User: I'm trying to learn what makes a nanobody better against this target, the C-terminal domain of a NifU-type iron-sulfur cluster assembly protein from a Gemmatimonadota bacterium. Here are the two chains.

Target: MSVLRRKRSRPQKDVEHHIRLELVEILPILRIEQCAIELQSFDPATGTAVLLIRGGCAECDCSPATFIRGIETQLKLKVSELTAVLATEESSG

Starting nanobody: QVQLQESGGGLVQPGGSLRLSCAASGSIASIDELGWYRQPPGKQREWVATIGSLGGTEYADSVKGRFAISRDNAKNTVYLQMNDLKPEDTAVYYCNANDPDDESWGQGTQVTVSS

Folding the sequences together gives this model.
Amino acid sequence: MSVLRRKRSRPQKDVEHHIRLELVEILPILRIEQCAIELQSFDPATGTAVLLIRGGCAECDCSPATFIRGIETQLKLKVSELTAVLATEESSG
Amino acid sequence: QVQLQESGGGLVQPGGSLRLSCAASGSIASIDELGWYRQPPGKQREWVATIGSLGGTEYADSVKGRFAISRDNAKNTVYLQMNDLKPEDTAVYYCNANDPDDESWGQGTQVTVSS
Repeated sequence: MSVLRRKRSRPQKDVEHHIRLELVEILPILRIEQCAIELQSFDPATGTAVLLIRGGCAECDCSPATFIRGIETQLKLKVSELTAVLATEESSG
Repeated sequence: QVQLQESGGGLVQPGGSLRLSCAASGSIASIDELGWYRQPPGKQREWVATIGSLGGTEYADSVKGRFAISRDNAKNTVYLQMNDLKPEDTAVYYCNANDPDDESWGQGTQVTVSS
């Protein structure tokens, strides 16, 4: 039976930088880089990241329902502090 | 856990350039996040730049456009090209490797920007 090894949690800012790095890498793979998705906040107590979607071109589907699961799955593989990813949309932008 | 060793620091005049290297004791190809941090005299360590396993990069605002991070997986080495150096870039620069299971730091290399 394997003993689960746990890495010490990093400072919040370092986790946020890592999340931003992973977004830079995965958004082109998902073909949604024009949706202007960025990290709005990360709560270290819950492990929850909130992404802000500023919108894309008029003809782009930037609905979070389309891609948020894929983003969450990829981020959780790389960022051990992360448990959930939520999205919010910027309606005026 | 890989071992990291920085090199390439030194004394340089304002406006000058340096390239820092960070040699790893093992493969870096699958390491999720490689980066550079720095600790200016009398200040807390601060983030400078990171590079992901697919080559994506992020930079601190204070260094954007002047610094470039890169990785050479075949040589197990991370680089920081520093151009247009300023006195406020004076610091000990540290290499960092970060994975879900592990984190490594180098011992640091001094960069001093002074006339």

How does the starting design sit?

Advisor: Everything here, structures and outcomes alike, is a computed prediction of how binding changes; none of it has been measured. Numbering simply runs along each chain.

The nanobody sits mainly on the target's helices. In CDR1, D32 forms a salt bridge with target K78, while E33 forms one with target R10 and lies against target H18 and L21. In CDR2, the backbone of S53, L54, G55 and G56 hydrogen-bonds to target E25, and E58 rests on target R20, L21 and V24. In CDR3, N98 hydrogen-bonds to target K7 and touches target R10, the backbone of D99 also reaches K7, and P100 leans on K78. Two framework residues help at the edge: Y37 against target D14 and W47 against target H17.

User: Take E33Y together with N98Y. What happens when both become tyrosine?

Advisor: This mutant gives up E33's salt bridge to target R10 and N98's hydrogen bond to target K7. It scores above the start and becomes the best design so far. Y33 now covers target H18, L21, E22 and K78 and hydrogen-bonds to E22. Y98 lies against target R10 and H18 and hydrogen-bonds to R10. Y37 gains a hydrogen bond to target D14, while D99 loses its backbone bond to K7. A likely reason is that the broad, aromatic tyrosines cover more surface and can still make polar contacts. The two arrived together, so neither can claim the gain alone.

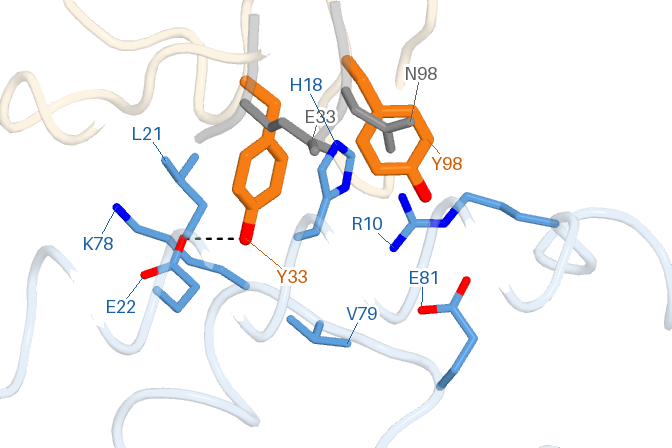
Close-up of E33Y and N98Y near target R10, H18, L21, E22, K78, V79 and E81, with old side chains gray, new ones orange and target residues blue. In every panel, a dashed line is a polar contact in that particular model; the text counts only contacts that most of the models share.

User: Starting from that design, what about Y33H with E58W?

Advisor: Y33 has the contacts just described, and E58 rests on target R20 and L21. The predicted effect is strongly negative, so the best design so far stays as it was. The model can't settle on a placement for this mutant, which leaves no reliable new contacts to compare. Histidine is smaller than tyrosine and tryptophan much bulkier than glutamate, so either replacement might upset the fit; that is only an inference.

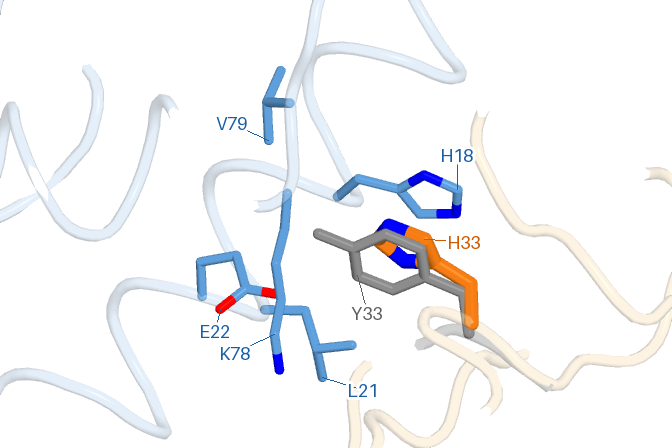
Close-up of Y33H, laid onto the earlier design's pose, near target H18, L21, E22, K78 and V79.

User: And L54F with G56A, in CDR2?

Advisor: Both residues hydrogen-bond to target E25 through their backbone, and L54's side chain also lies against E25. This mutant scores far below the best design so far, which is kept. Oddly, the contacts look intact: F54 and A56 keep their backbone bonds, A56 adds contact with target L21, V24 and E25, and T50 now touches L21. The contacts don't explain the drop. Added bulk in a closely fitted loop is one possible cause.

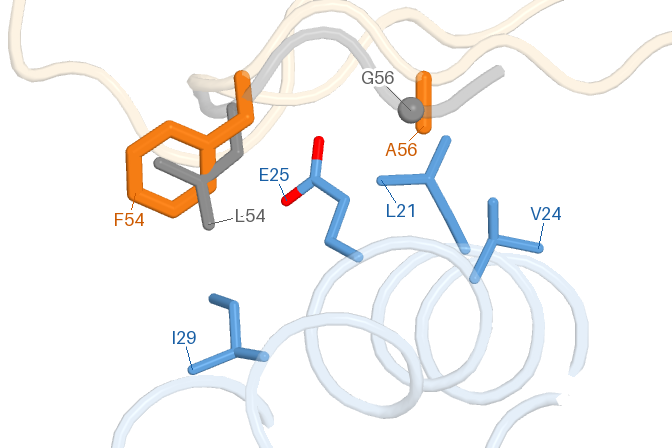
Close-up of L54F and G56A near target L21, V24, E25 and I29.

User: Same loop, then: G52P with L54I?

Advisor: G52 only grazes target L21 and E25, while L54 holds E25 as before. The mutant falls far below the best design so far, which carries on unchanged. No trustworthy placement emerges, so the new contacts are unknown. Proline is much stiffer than glycine and may prevent the loop from taking its shape, though L54I could share the blame.

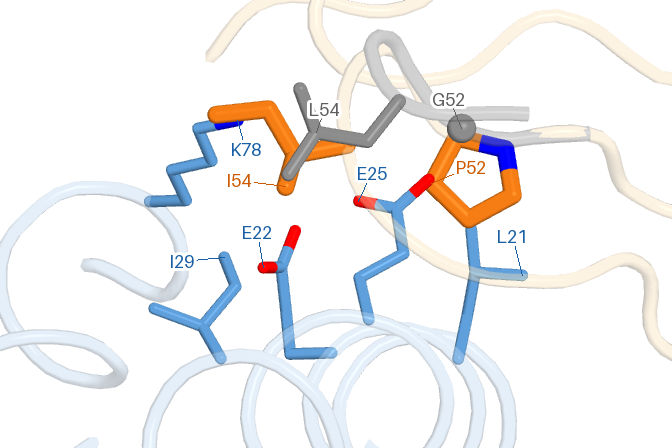
Close-up of G52P and L54I, laid onto the earlier design's pose, near target L21, E22, E25, I29 and K78.

User: What if position 33 carries a positive charge, as in Y33R with E58I?

Advisor: Y33 covers target H18, L21, E22 and K78 and bonds to E22; E58 rests on R20 and L21. The predicted effect is negative, and the best design so far is retained. R33 still lies on H18 and L21 but loses the bond to E22 and sits close to target R10. I58 touches target H17 and L21. Hydrogen bonds from Y37 to target D14 and from S53 to target K78 also disappear. Repulsion between two positive arginines probably contributes, although the E58I replacement isn't tested apart from it.

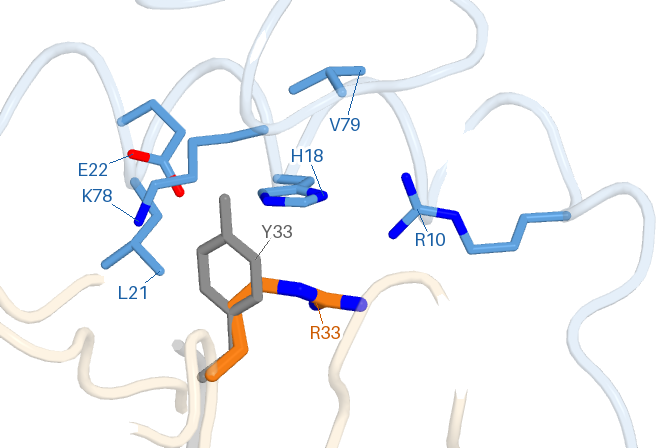
Close-up of Y33R near target R10, H18, L21, E22, K78 and V79.

User: Then a negative charge facing those arginines: Y98E, with P100A?

Advisor: Y98 hydrogen-bonds to target R10 and lies against R10 and H18, and P100 leans on target K78. The mutant scores far below the best design so far, which remains the parent. E98 does form salt bridges with target R8 and R10, but it no longer covers H18. A100 makes no lasting contact, Y37 loses its bond to target D14, and T50 touches L21. It seems that charge pairing here doesn't make up for the lost aromatic surface, with P100A a possible contributor.

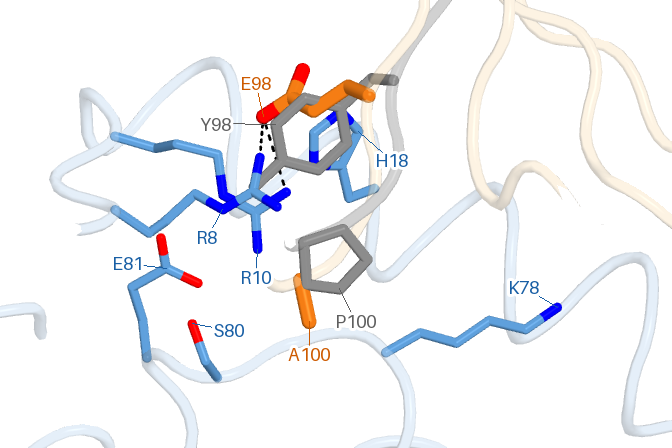
Close-up of Y98E and P100A near target R8, R10, H18, K78, S80 and E81.

User: Could an oily, flexible side chain serve at 33? I mean Y33M with G52N.

Advisor: Y33 both covers the helix surface and bonds to target E22; G52 only brushes target L21 and E25. The predicted effect is strongly negative, and the best design so far doesn't change. Again the model finds no dependable placement. Methionine can't replace tyrosine's hydroxyl or its ring, which may matter, but G52N puts a side chain where there was none and can't be ruled out.

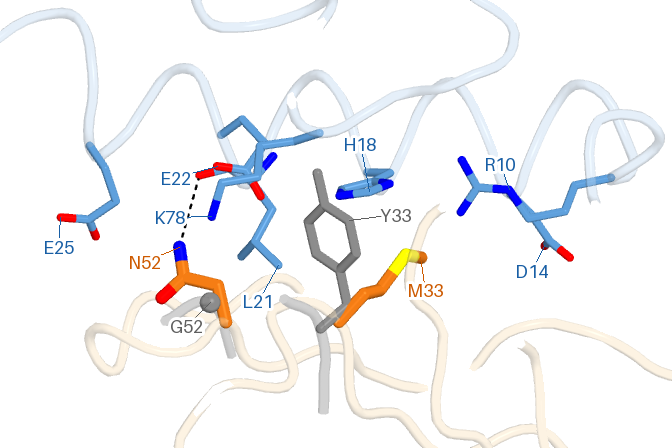
Close-up of Y33M and G52N near target R10, D14, H18, L21, E22, E25 and K78.

User: What about D32S with Y33R?

Advisor: D32 touches target K78 and forms a salt bridge with it, next to Y33's contacts on H18, L21, E22 and K78. This mutant scores below the best design so far, which is kept. S32 makes only faint contact with target H18, L21, E22 and K78, and R33 again sits near target R10. Y98 swaps its bond to R10 for bonds to the side chain and backbone of target S80, and S53 loses its bond to K78. The likely reason is charge: one replacement removes a favorable pairing and the other adds an unfavorable one.

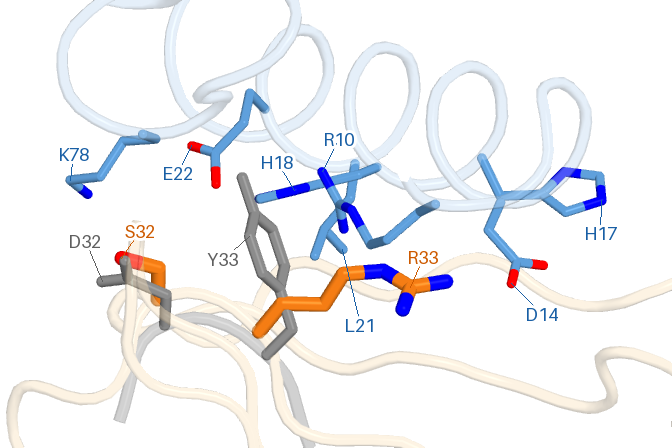
Close-up of D32S and Y33R near target R10, D14, H17, H18, L21, E22 and K78.

User: Would a larger ring at 54 help? L54Y, with T57S.

Advisor: L54 lies against target E25 and bonds to it through its backbone; T57 just skims target L21 and V24. The mutant comes out below the best design so far, which stands. Y54 keeps the backbone bond and reaches target I29 as well as E25. S57 skims L21 alone, and P100 now touches target S80. With contacts kept or added, the model's interface doesn't show why the score falls.

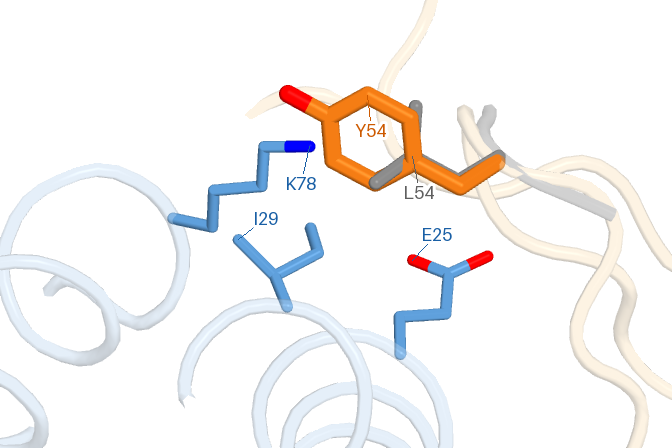
Close-up of L54Y near target E25, I29 and K78.

User: Next door, S53Y with D101R?

Advisor: S53 hydrogen-bonds to target K78, while D101 has no lasting contact. The predicted effect is negative, so the best design so far continues. Y53 lies against K78 but no longer hydrogen-bonds to it, and R101 still finds no stable partner. Exchanging a small polar side chain for a bulky one may cost more than the added contact returns; D101R could also play a part.

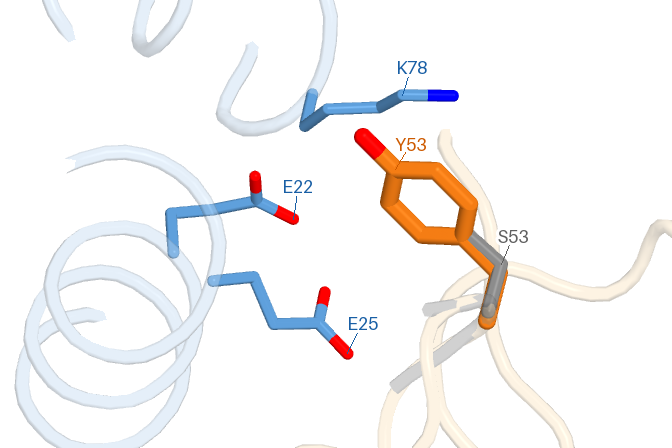
Close-up of S53Y near target E22, E25 and K78.

User: How about plain oily residues at both 54 and 98: L54I with Y98L?

Advisor: L54 holds target E25, and Y98 bonds to target R10 while lying over R10 and H18. This mutant lands far below the best design so far, which is unchanged. Its placement is too uncertain to read contacts from. Leucine has neither a ring nor a hydroxyl, so it can't reproduce what Y98 does, but L54I may be at fault too.

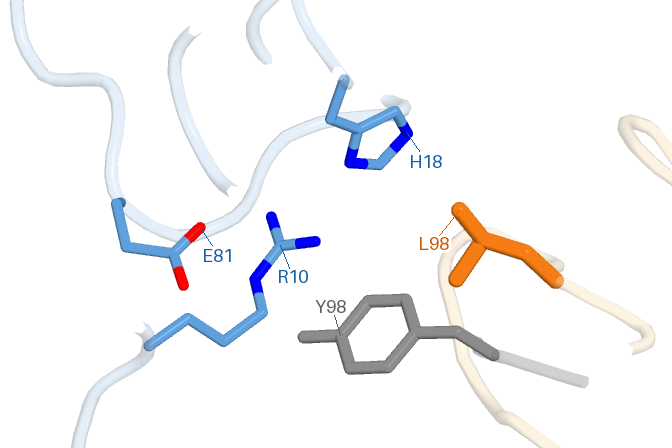
Close-up of Y98L near target R10, H18 and E81.

User: And Y98L with I51N instead?

Advisor: I51 only grazes target L21; Y98 has the same contacts as before. The predicted effect is strongly negative, and the best design so far is kept. Here the nanobody shifts on the target. L98 touches only H18, and N51 has no lasting contact. D32 leaves K78 and ends up near target E22, another negative charge. Y33 touches E25 and bonds to the backbone of L21, while Y37 loses D14 and S53 loses K78. Losing Y98's polar hold on R10 may help loosen the pose, though I51N changes at the same time.

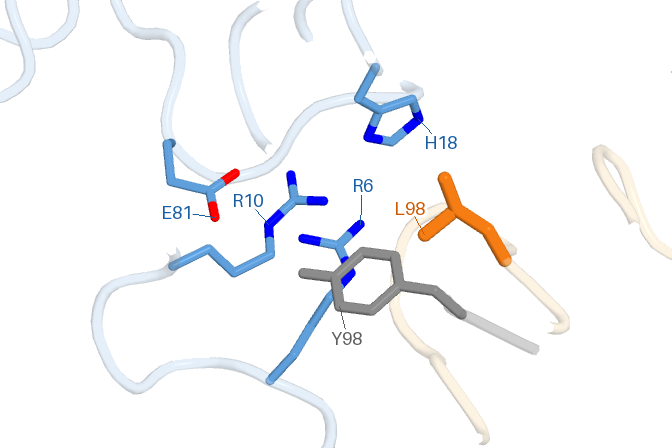
Close-up of Y98L near target R6, R10, H18 and E81.

User: Now E58V with D102E?

Advisor: E58 rests on target R20 and L21, and D102 has no stable contact. The mutant scores above its parent and becomes the best design so far. V58 touches the same two residues, and E102 still touches nothing lastingly. An oily valine probably suits L21 better than a charged glutamate does, but the contact pattern is unchanged and D102E can't be excluded.

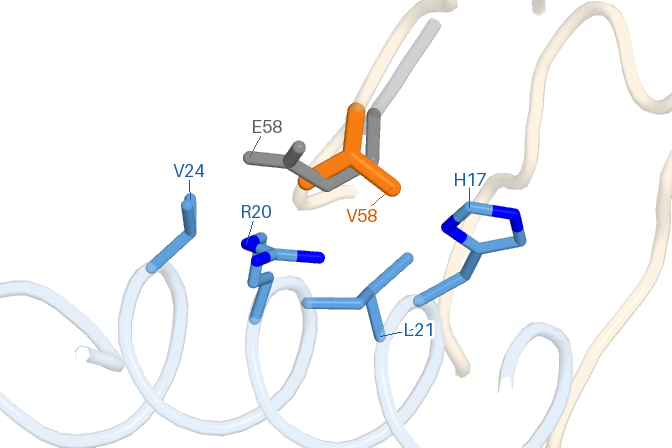
Close-up of E58V near target H17, R20, L21 and V24.

User: From that new parent, what do I51V and P100H do?

Advisor: I51 skims target L21, and P100 has slight contact with target K7 and K78. The predicted effect is positive, making this the best design so far. V51 still skims L21, and H100 lightly touches target L77. The clearer changes lie elsewhere: D32 regains its salt bridge to K78, the backbone of S53 bonds to E25, and D101 hydrogen-bonds to target S80. The gain may come from this resettling rather than from the new side chains' own contacts.

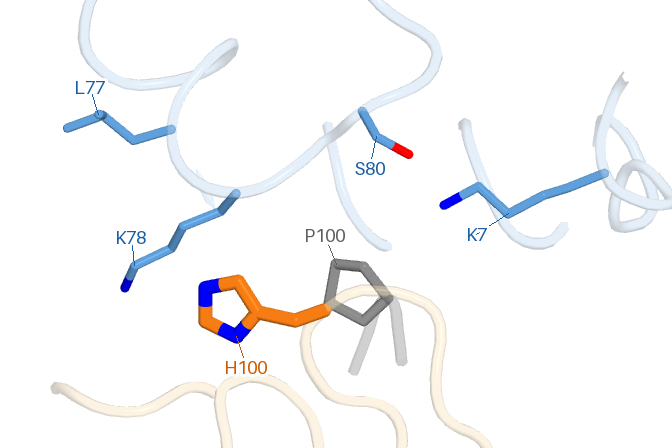
Close-up of P100H near target K7, L77, K78 and S80.

User: With that carried forward, Y33W and Y98R?

Advisor: Y33 covers target H18, L21 and E22 and bonds to E22; Y98 bonds to R10 and lies over R10 and H18. This mutant scores below the best design so far, which is retained. W33 keeps the bond to E22 and spreads further, onto K78 and V79. R98 still touches R10 and H18, but brings a positive charge close to R10. That repulsion is the likelier problem, though the pair doesn't isolate it.

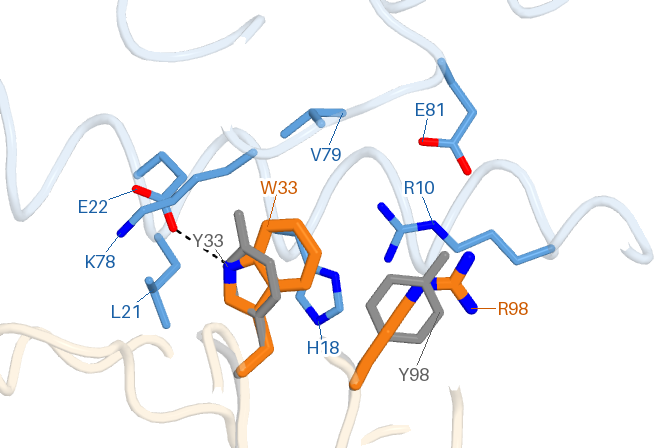
Close-up of Y33W and Y98R near target R10, H18, L21, E22, K78, V79 and E81.

User: And D32E with D101Q?

Advisor: D32 pairs with target K78, while D101 bonds to target S80 but sits near E81, a like charge. The score is about level, so the best design so far stays in place. E32 touches K78 without the salt bridge, and Q101 lies against S80. S53 loses its bond to K78 and Y98 its bond to R10. Relief from the negative charge of E81 may offset those losses.

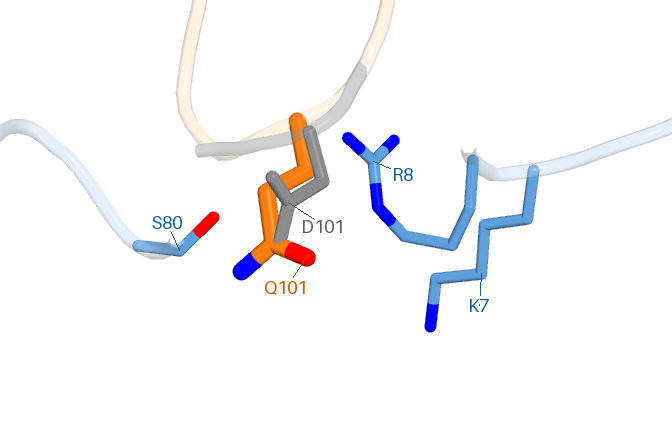
Close-up of D101Q near target K7, R8 and S80.

User: So which design comes out on top?

Advisor: The one carrying E33Y, I51V, E58V, N98Y, P100H and D102E. It is predicted to score far above the start, with a confidently modelled interface.

Final design: QVQLQESGGGLVQPGGSLRLSCAASGSIASIDYLGWYRQPPGKQREWVATVGSLGGTVYADSVKGRFAISRDNAKNTVYLQMNDLKPEDTAVYYCNAYDHDEESWGQGTQVTVSS

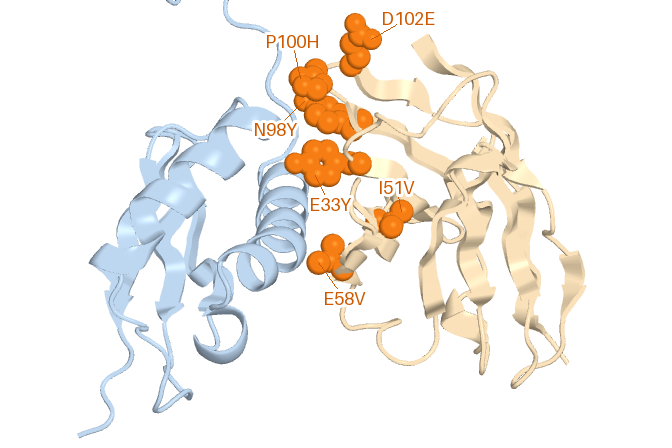
The whole final complex, target pale blue and nanobody pale orange, with side chains that differ from the start as orange spheres.

User: What does this target want from a binder?

Advisor: The predictions favor tyrosine at 33 and 98, where a ring and a hydroxyl meet target H18, L21, E22 and R10. Every other residue tried at either position after that scores lower, always alongside a second replacement. Arginine looks a poor choice at both, because target R10 is close by. At 98, even a glutamate that pairs with the arginines falls far short.

At 32, an acid suits target K78: aspartate makes the salt bridge, and glutamate comes out level in its pair. The CDR2 loop holds target E25 through its backbone, so the predictions favor leaving G52, S53, L54 and G56 alone. Each mutant that alters them scores lower, even when the contacts survive. At 58, small, oily valine over target L21 belongs to a winning pair; isoleucine and tryptophan appear only in losing pairs, so their own effects are unclear.

V51 and H100 arrive together with a gain, so their separate worth is unknown. Position 101 can bond to target S80 as aspartate, and glutamine is tolerated. Y37 and W47 contact target D14 and H17 but are never varied. Above all, avoid adding positive charge near R10, bulk or stiffness in the CDR2 loop, and the assumption that more contacts mean a better predicted binder.